# Mutational analysis of a minibinder against a Novosphingobium HIRAN domain-containing protein

The target was a HIRAN domain-containing protein from Novosphingobium.

Target sequence: MPVILDRATRPGAAPINADLLPVPGGETRFLFLHGKGEFRHEIVRTSHYQPELKAIAGNGDALRRKHECIATLDLDEDHTNSRGDVTVTIDEVVIGYCPRTLTTQFREWLKRWHLSHAMVKCSAVIVTVVDRSGGNGPNYRVKIDIELPFRMTVE

Starting binder sequence: NNEELEEQRKSFIEMAREFLGFSPEELEELEKALRKAIDGGVDYEEFMEAFPEFVDAVLERRARRRQ

In silico complex, binder last:
Amino acid sequence: MPVILDRATRPGAAPINADLLPVPGGETRFLFLHGKGEFRHEIVRTSHYQPELKAIAGNGDALRRKHECIATLDLDEDHTNSRGDVTVTIDEVVIGYCPRTLTTQFREWLKRWHLSHAMVKCSAVIVTVVDRSGGNGPNYRVKIDIELPFRMTVE
Amino acid sequence: NNEELEEQRKSFIEMAREFLGFSPEELEELEKALRKAIDGGVDYEEFMEAFPEFVDAVLERRARRRQ
Repeated sequence: MPVILDRATRPGAAPINADLLPVPGGETRFLFLHGKGEFRHEIVRTSHYQPELKAIAGNGDALRRKHECIATLDLDEDHTNSRGDVTVTIDEVVIGYCPRTLTTQFREWLKRWHLSHAMVKCSAVIVTVVDRSGGNGPNYRVKIDIELPFRMTVE
Repeated sequence: NNEELEEQRKSFIEMAREFLGFSPEELEELEKALRKAIDGGVDYEEFMEAFPEFVDAVLERRARRRQ
């Protein structure tokens, strides 16, 4: 359970119940979207990020076919003709985008809840697909574990 | 059940504090409203809708005070 610090760190604030005070300082809190361990949402356009995915998934156990990790979801507001995309970042590296159906629900949910500015994370897995011929090398796919309707916590 | 609702209630308090900048008074109001909803026997979906409705009311009140 996070400890809520006294408002005395802010000028002019009166002391109140510490459980009701904001967490002070530069600590970044985030929303975590929970799933049921099914990893049902496949990230799209990962073909453009294969070197990045290899660096993330291949740095550990070379025999591992699944690499579990934490993904960050962010609204992509930098594109002039694209205002709906949700970028998926692992280890601060963009590796793809949420599928359209999840994107629509994610954007509508955050707007309705006034949380469009919050940092959002979820469980992810990088799946290594190896061709039996061995000629093309591994292909990396990414899935994320988010249930719908969204279930979230602050972490 | 009440355990799931209680966990979600705590999360809503943290969300309001951390991301919506609720004052101590606004947090106390939210706490009371969420507990009343739980005591009133709302289901999970009704409970989930109560939070953004409460936030809307707070933001509307803040806007009126600026007039």

Every structure described here was computed, and every binding outcome was inferred from those models rather than measured.

## 1. Variant L59F

L59F, in helix 3 of the binder, left predicted binding unchanged. The leucine lay against target H114, and the phenylalanine did the same. The binder shifted on the target and its F12 gained contact with target M152, but the larger ring brought no net advantage. The starting sequence remained the working design.

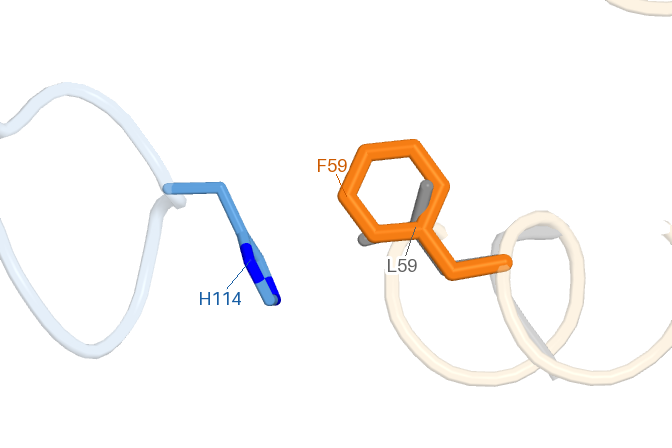
L59F beside target H114, with the old binder overlaid on the new pose, the old side chain in gray, the new one in orange and the target in blue. Throughout, dashed lines are the polar contacts of just the one model drawn; the text follows the consensus of the predictions, so the two can differ.

## 2. Variant R17Y

R17Y, in helix 1, was expected to neither help nor hurt. The arginine had no consistent contact with the target, whereas the tyrosine reached P22 in a target loop, and the binder's pose changed. Aromatic rings often stack well on proline, but this added contact did not improve the design, and the mutation was dropped.

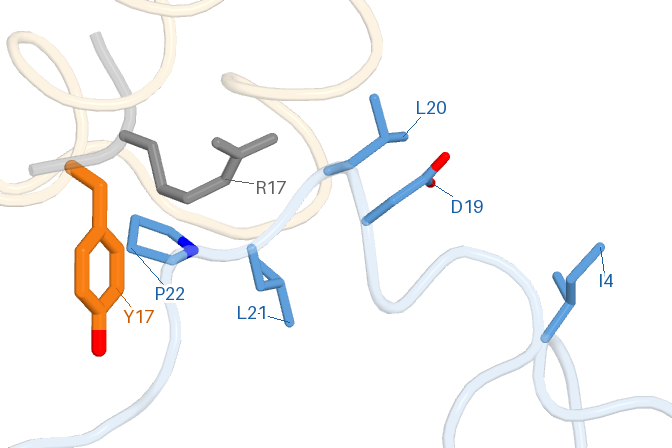
R17Y with target I4, D19, L20, L21 and P22.

## 3. Variant F12L

The helix 1 mutation F12L was predicted to improve binding. Both side chains packed against W113 on a target helix, and with leucine present, binder Q8 also came to rest against target R151. The smaller hydrophobic residue may have fitted more easily beside the bulky indole, letting helix 1 settle against the target. F12L entered the working design.

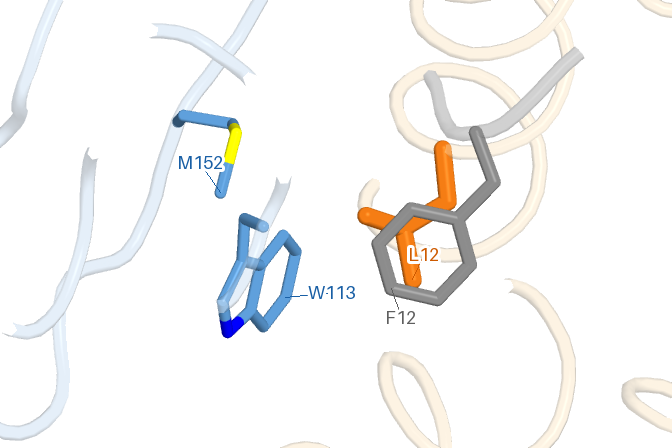
F12L with target W113 and M152.

## 4. Variant E4D

Predicted binding was unaffected by E4D, near the start of helix 1. The glutamate had been close to the like charge of target E147, while the shorter aspartate formed a salt bridge with target R151. Although the exchange looked favorable, charge pairs near a helix end may be too mobile and solvated to contribute much. E4 was retained.

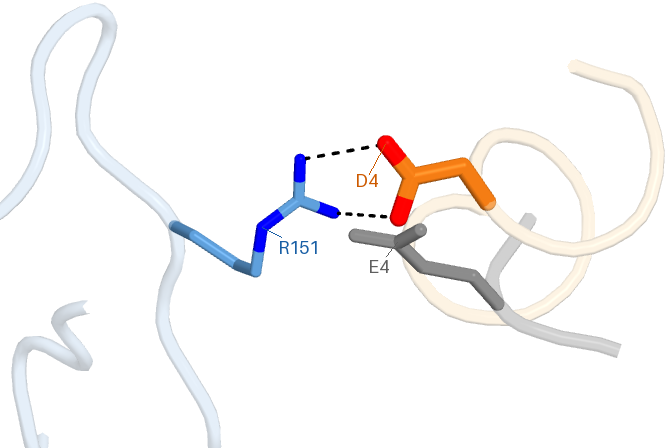
E4D with target R151.

## 5. Variant F51I

F51I, in helix 3, was predicted to impair binding. Isoleucine still touched target W113, as phenylalanine had, but binder D56 lost its salt bridge to target R112. New packing between binder S11 and target M152, and a backbone hydrogen bond between binder E49 and target R112, did not compensate. The aromatic ring probably supported the arrangement around W113 better than a short, branched side chain, and F51 was kept.

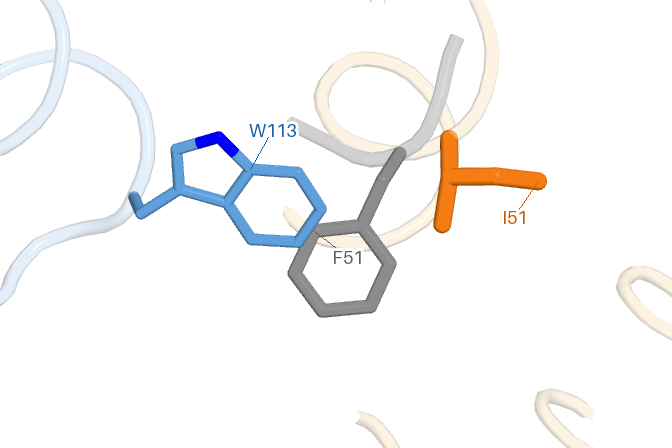
F51I beside target W113, with the old binder superimposed on the new pose.

## 6. Variant R35Q

R35Q, in helix 2, was predicted to boost binding. Neither arginine nor glutamine made a persistent contact with the target, so the contacts did not explain the result. An indirect effect of removing a positive charge, or of altering the binder's own helix, was possible. The mutation was carried forward, giving the working design F12L/R35Q.

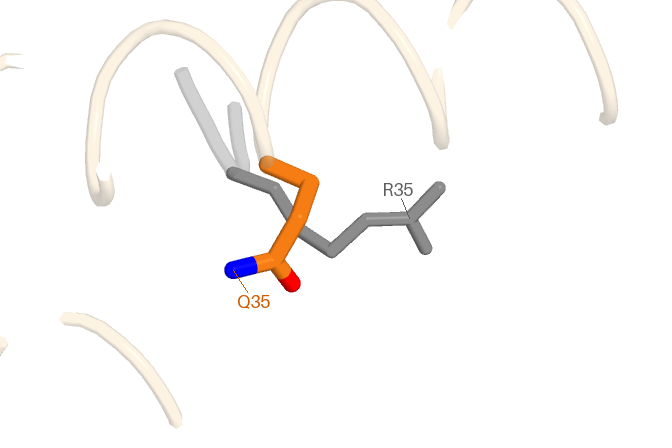
R35Q, with no target residue near enough to be shown.

## 7. Variant P52L

Predicted binding was sharply reduced by P52L in helix 3. The proline had nestled against target R112 and W113; with leucine, the binder could no longer be placed reliably on the target. The compact ring may have suited a close approach to the target helix, or its backbone constraint may have shaped binder helix 3. The mutation was rejected.

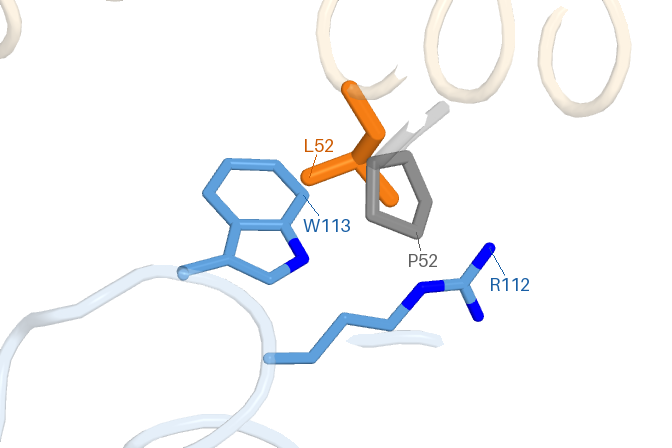
P52L with target R112 and W113.

## 8. Variant L20P

L20P, in binder helix 1, was expected to hurt binding severely. The leucine had packed against target H114, whereas the proline only grazed the target's own L20 and L21. Proline lacks a backbone amide hydrogen and could have distorted this end of the helix, in addition to removing the leucine's hydrophobic reach. The working design kept its leucine.

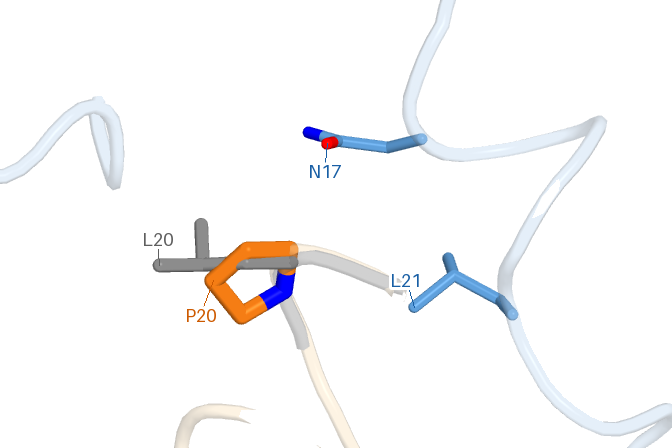
Binder L20P near target N17 and L21, with the old binder overlaid on the new pose.

## 9. Variant E7R

The charge reversal E7R, in helix 1, made no appreciable difference to predicted binding. Neither residue engaged the target consistently. Elsewhere, binder V55 gained contact with target L20, while binder Q8 lost both its packing against target R151 and its hydrogen bond to the backbone of target M152. These changes either offset each other or mattered little, and E7R was not adopted.

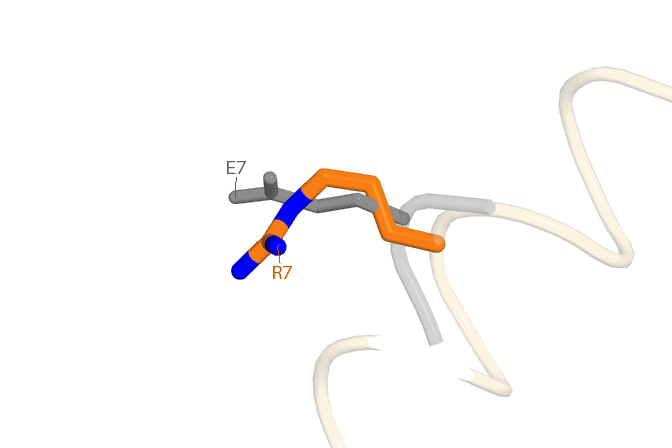
E7R, with no target residue within drawing range.

## 10. Variant E18Q

With E18Q in helix 1, predicted binding stayed about the same. The glutamate had formed a salt bridge with target R29, and the neutral glutamine simply lay against that arginine. This suggested that the charge pair was dispensable when a side chain of similar size maintained contact. The working design was unaltered.

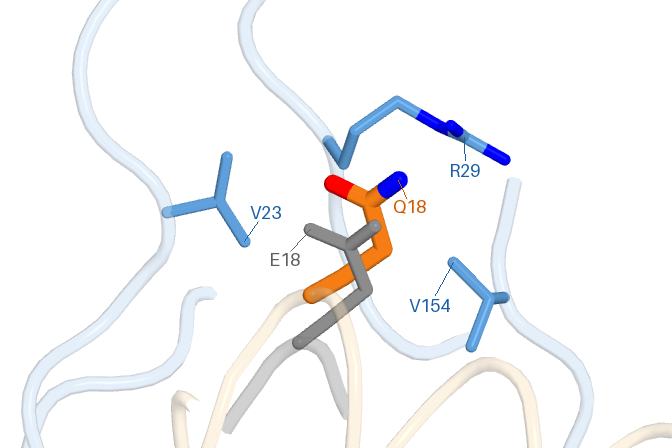
E18Q with target V23, R29 and V154.

## 11. Variant M15W

M15W, in helix 1, was predicted to diminish binding greatly. The methionine had occupied a hydrophobic patch formed by target L31, W113 and L115, and the tryptophan variant yielded no dependable model of the complex. The large, rigid indole was probably unable to fit a space that accommodated a flexible chain, despite also being hydrophobic. The mutation was discarded.

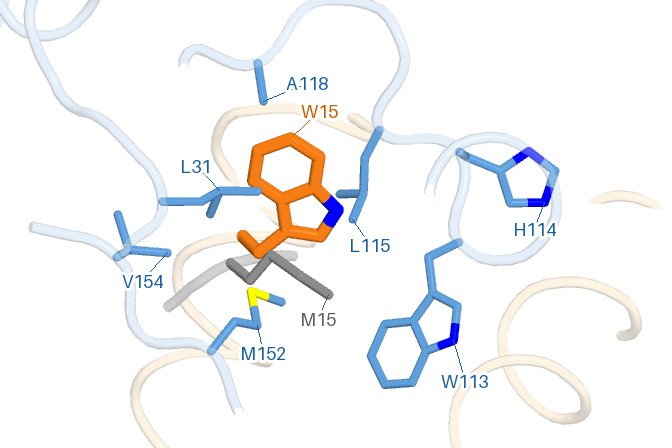
M15W among target L31, W113, H114, L115, A118, M152 and V154.

## 12. Variant D56H

The helix 3 mutation D56H was expected to hurt binding. Aspartate had made a salt bridge with target R112 and a hydrogen bond to target H114, but histidine only brushed these residues. Binder E49 formed its own salt bridge with R112 without making up the loss. A small carboxylate at position 56 appeared well placed to engage both target side chains, and D56 was retained.

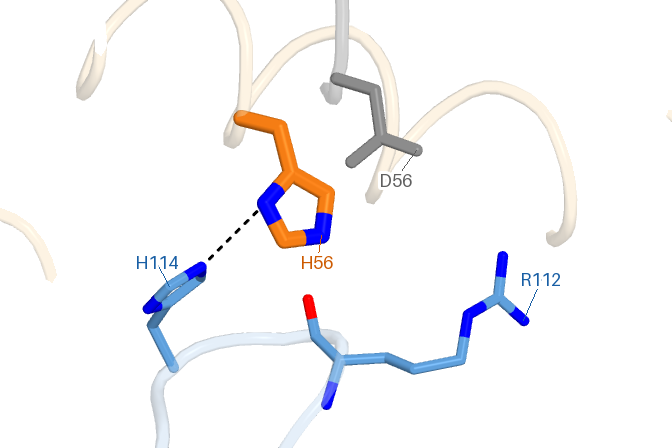
D56H with target R112 and H114.

## 13. Variant E18V

E18V, in helix 1, was predicted to neither improve nor impair binding. Valine exchanged the salt bridge to target R29 for nonpolar contact with target R29 and V154. Together with E18Q, this suggested that packing could stand in for charge pairing at this position, with no clear preference between them. Glutamate stayed in the working design.

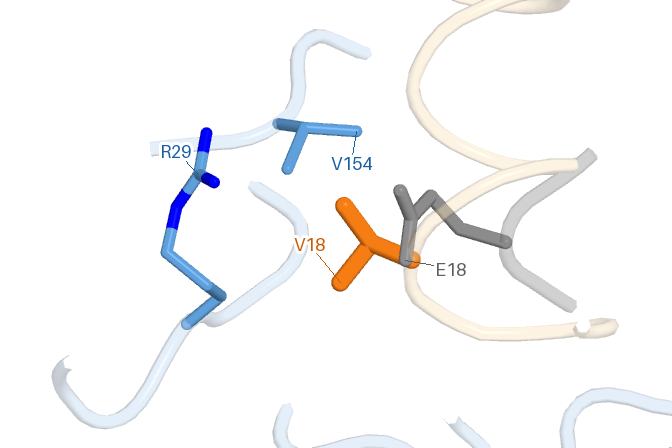
E18V with target R29 and V154.

## 14. Variant Q8V

Predicted binding was unchanged by Q8V in helix 1. Glutamine had rested against target R151 and hydrogen-bonded to the backbone of target M152, whereas valine had no lasting contact. The glutamine's interactions with this target strand therefore seemed to add little, perhaps because water could satisfy the same polar groups. Q8V was not carried forward.

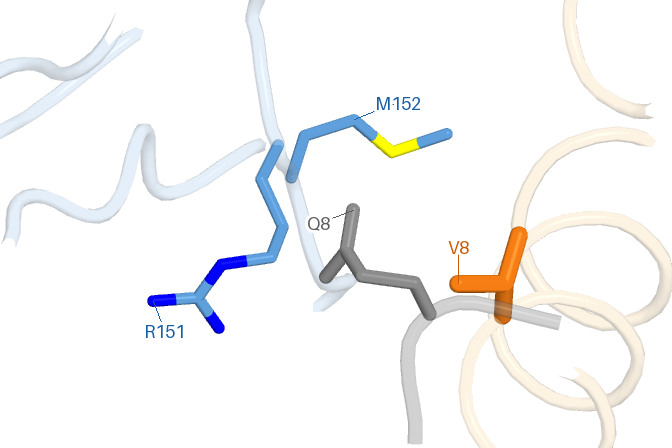
Q8V with target R151 and M152.

## 15. Variant M48Q

M48Q, in helix 3, was expected to have no net effect on binding. Glutamine preserved the methionine's packing against target W113 and added a hydrogen bond to the backbone of target F150, while binder Q8 lost its bond to target M152. A polar side chain of similar length was thus tolerated, though the cost of desolvating it may have cancelled any gain. M48 was kept.

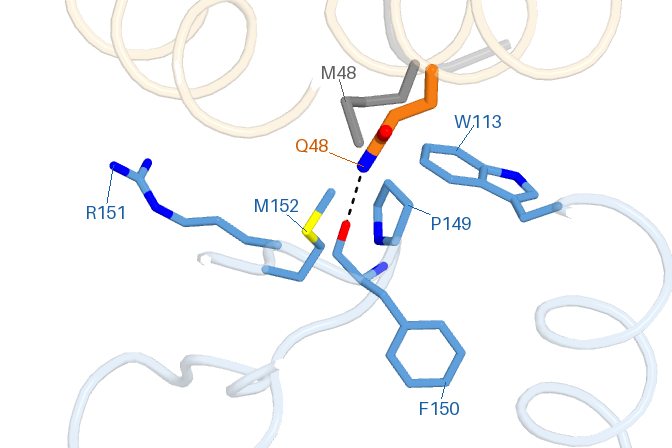
M48Q with target W113, P149, F150, R151 and M152.

## 16. Variant S11T

The helix 1 mutation S11T left predicted binding essentially where it was. Serine had hydrogen-bonded to the backbone of target M152; threonine, with its extra methyl group, instead packed against target M152 and T153. Binder E49 gained a salt bridge to target R112, and binder Q8 lost contact with target R151. The exchanges appeared to balance, and serine was retained.

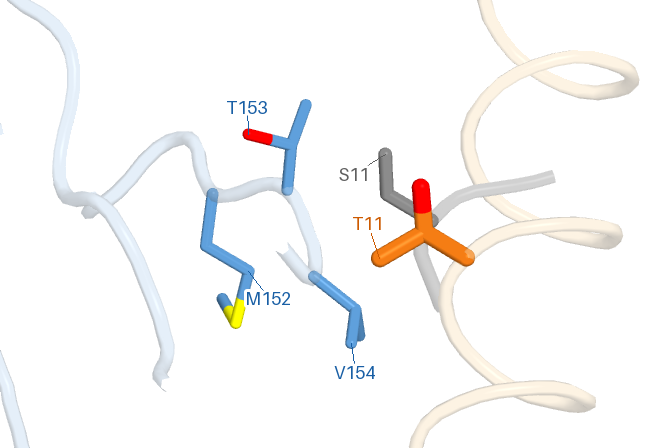
S11T with target M152, T153 and V154.

## 17. Variant Y44A

Y44A, in helix 3, was predicted to diminish binding. Tyrosine had lain against target P149 and hydrogen-bonded to the backbone of target F150, and alanine reached neither. Binder Q8 also lost its hydrogen bond to target M152, but that bond had disappeared without penalty in earlier variants. The tyrosine's own contacts were therefore the likelier cause, and Y44 remained in place.

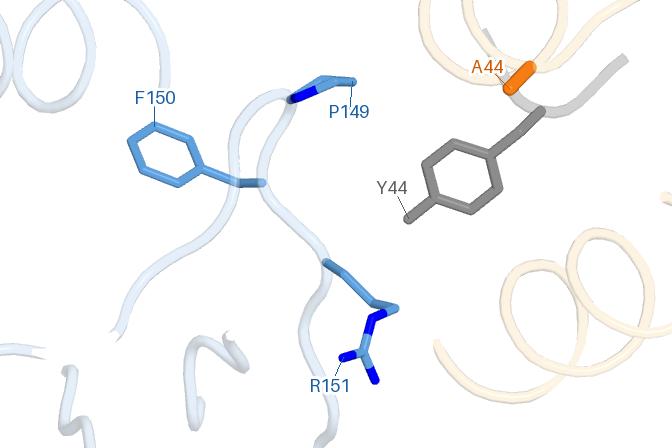
Y44A with target P149, F150 and R151.

## 18. Variant M15I

Predicted binding was improved by M15I in helix 1. Isoleucine kept the methionine's contacts with target L31 and L115 and traded target W113 for M152, while binder F19 gained packing against target L115. Considered alongside M15W, this suggested that the patch favored a compact aliphatic side chain that left room for its neighbors. M15I joined the working design.

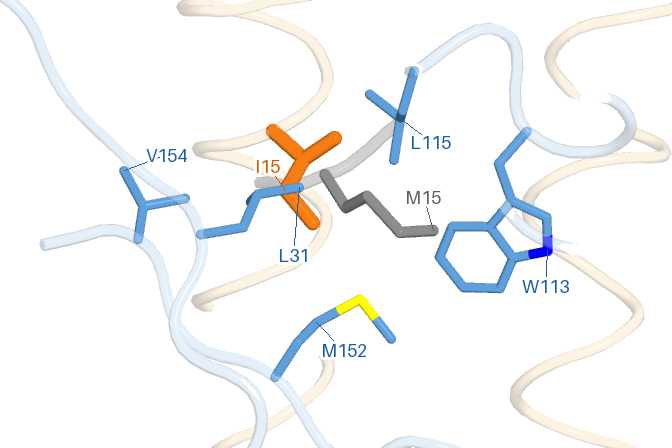
M15I among target L31, W113, L115, M152 and V154.

## 19. Variant Q8F

Q8F, in helix 1, produced no clear change in predicted binding. Phenylalanine gave up the glutamine's contacts with target R151 and the M152 backbone, and only skimmed target W113 and M152. Binder E18 and M48 gained packing against target R29 and M152, respectively, while binder L20 lost contact with target L20. As with Q8V, the position appeared permissive, and the mutation was not adopted.

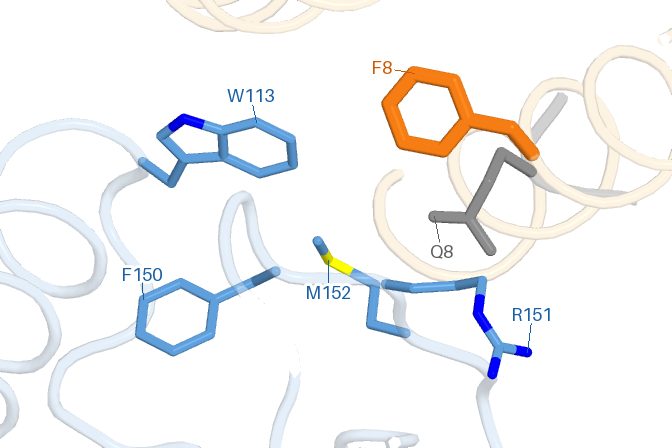
Q8F with target W113, F150, R151 and M152.

## Final design and target preferences

The best design was F12L/M15I/R35Q. Its predicted binding was greatly improved over that of the starting sequence, and its interface was modelled with confidence.

Final binder sequence: NNEELEEQRKSLIEIAREFLGFSPEELEELEKALQKAIDGGVDYEEFMEAFPEFVDAVLERRARRRQ

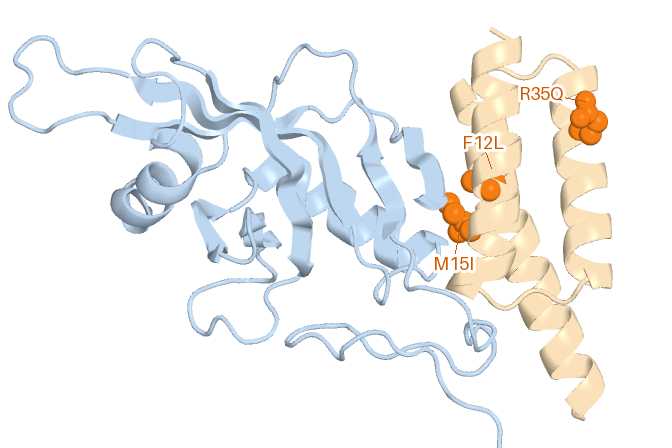
The final complex, with the target in pale blue, the binder in pale orange and the side chains of F12L/M15I/R35Q as orange spheres.

The predictions favored a closely fitted hydrophobic face on binder helices 1 and 3, set against target L31, the R112 to L115 segment and the strand bearing M152. On helix 1, they preferred leucine to phenylalanine at position 12, beside target W113, and isoleucine at position 15, against target L31, L115 and M152. Binder L20 covered target H114. Binder F19 lay across target R29 to L31, L115, H117, A118 and V154, although no variant tested it.

On helix 3, the models favored an aromatic F51 against target W113, a compact P52 against target R112 and W113, an acidic D56 paired with target R112, and Y44 reaching target P149 and the F150 backbone. Away from the interface, glutamine was preferred to arginine at binder position 35, for reasons the contacts did not reveal. Binder positions 4, 7, 8, 11, 17, 18, 48 and 59 tolerated the mutations tried, and new salt bridges, hydrogen bonds or aromatic contacts there brought no predicted gain.

The predictions argued most strongly against tryptophan at binder position 15, proline at 20 and leucine in place of the proline at 52. They also disfavored giving up the aromatic side chains at 44 and 51 or the carboxylate at 56. Within the hydrophobic face, they favored side chains that fitted the available space over those that added bulk.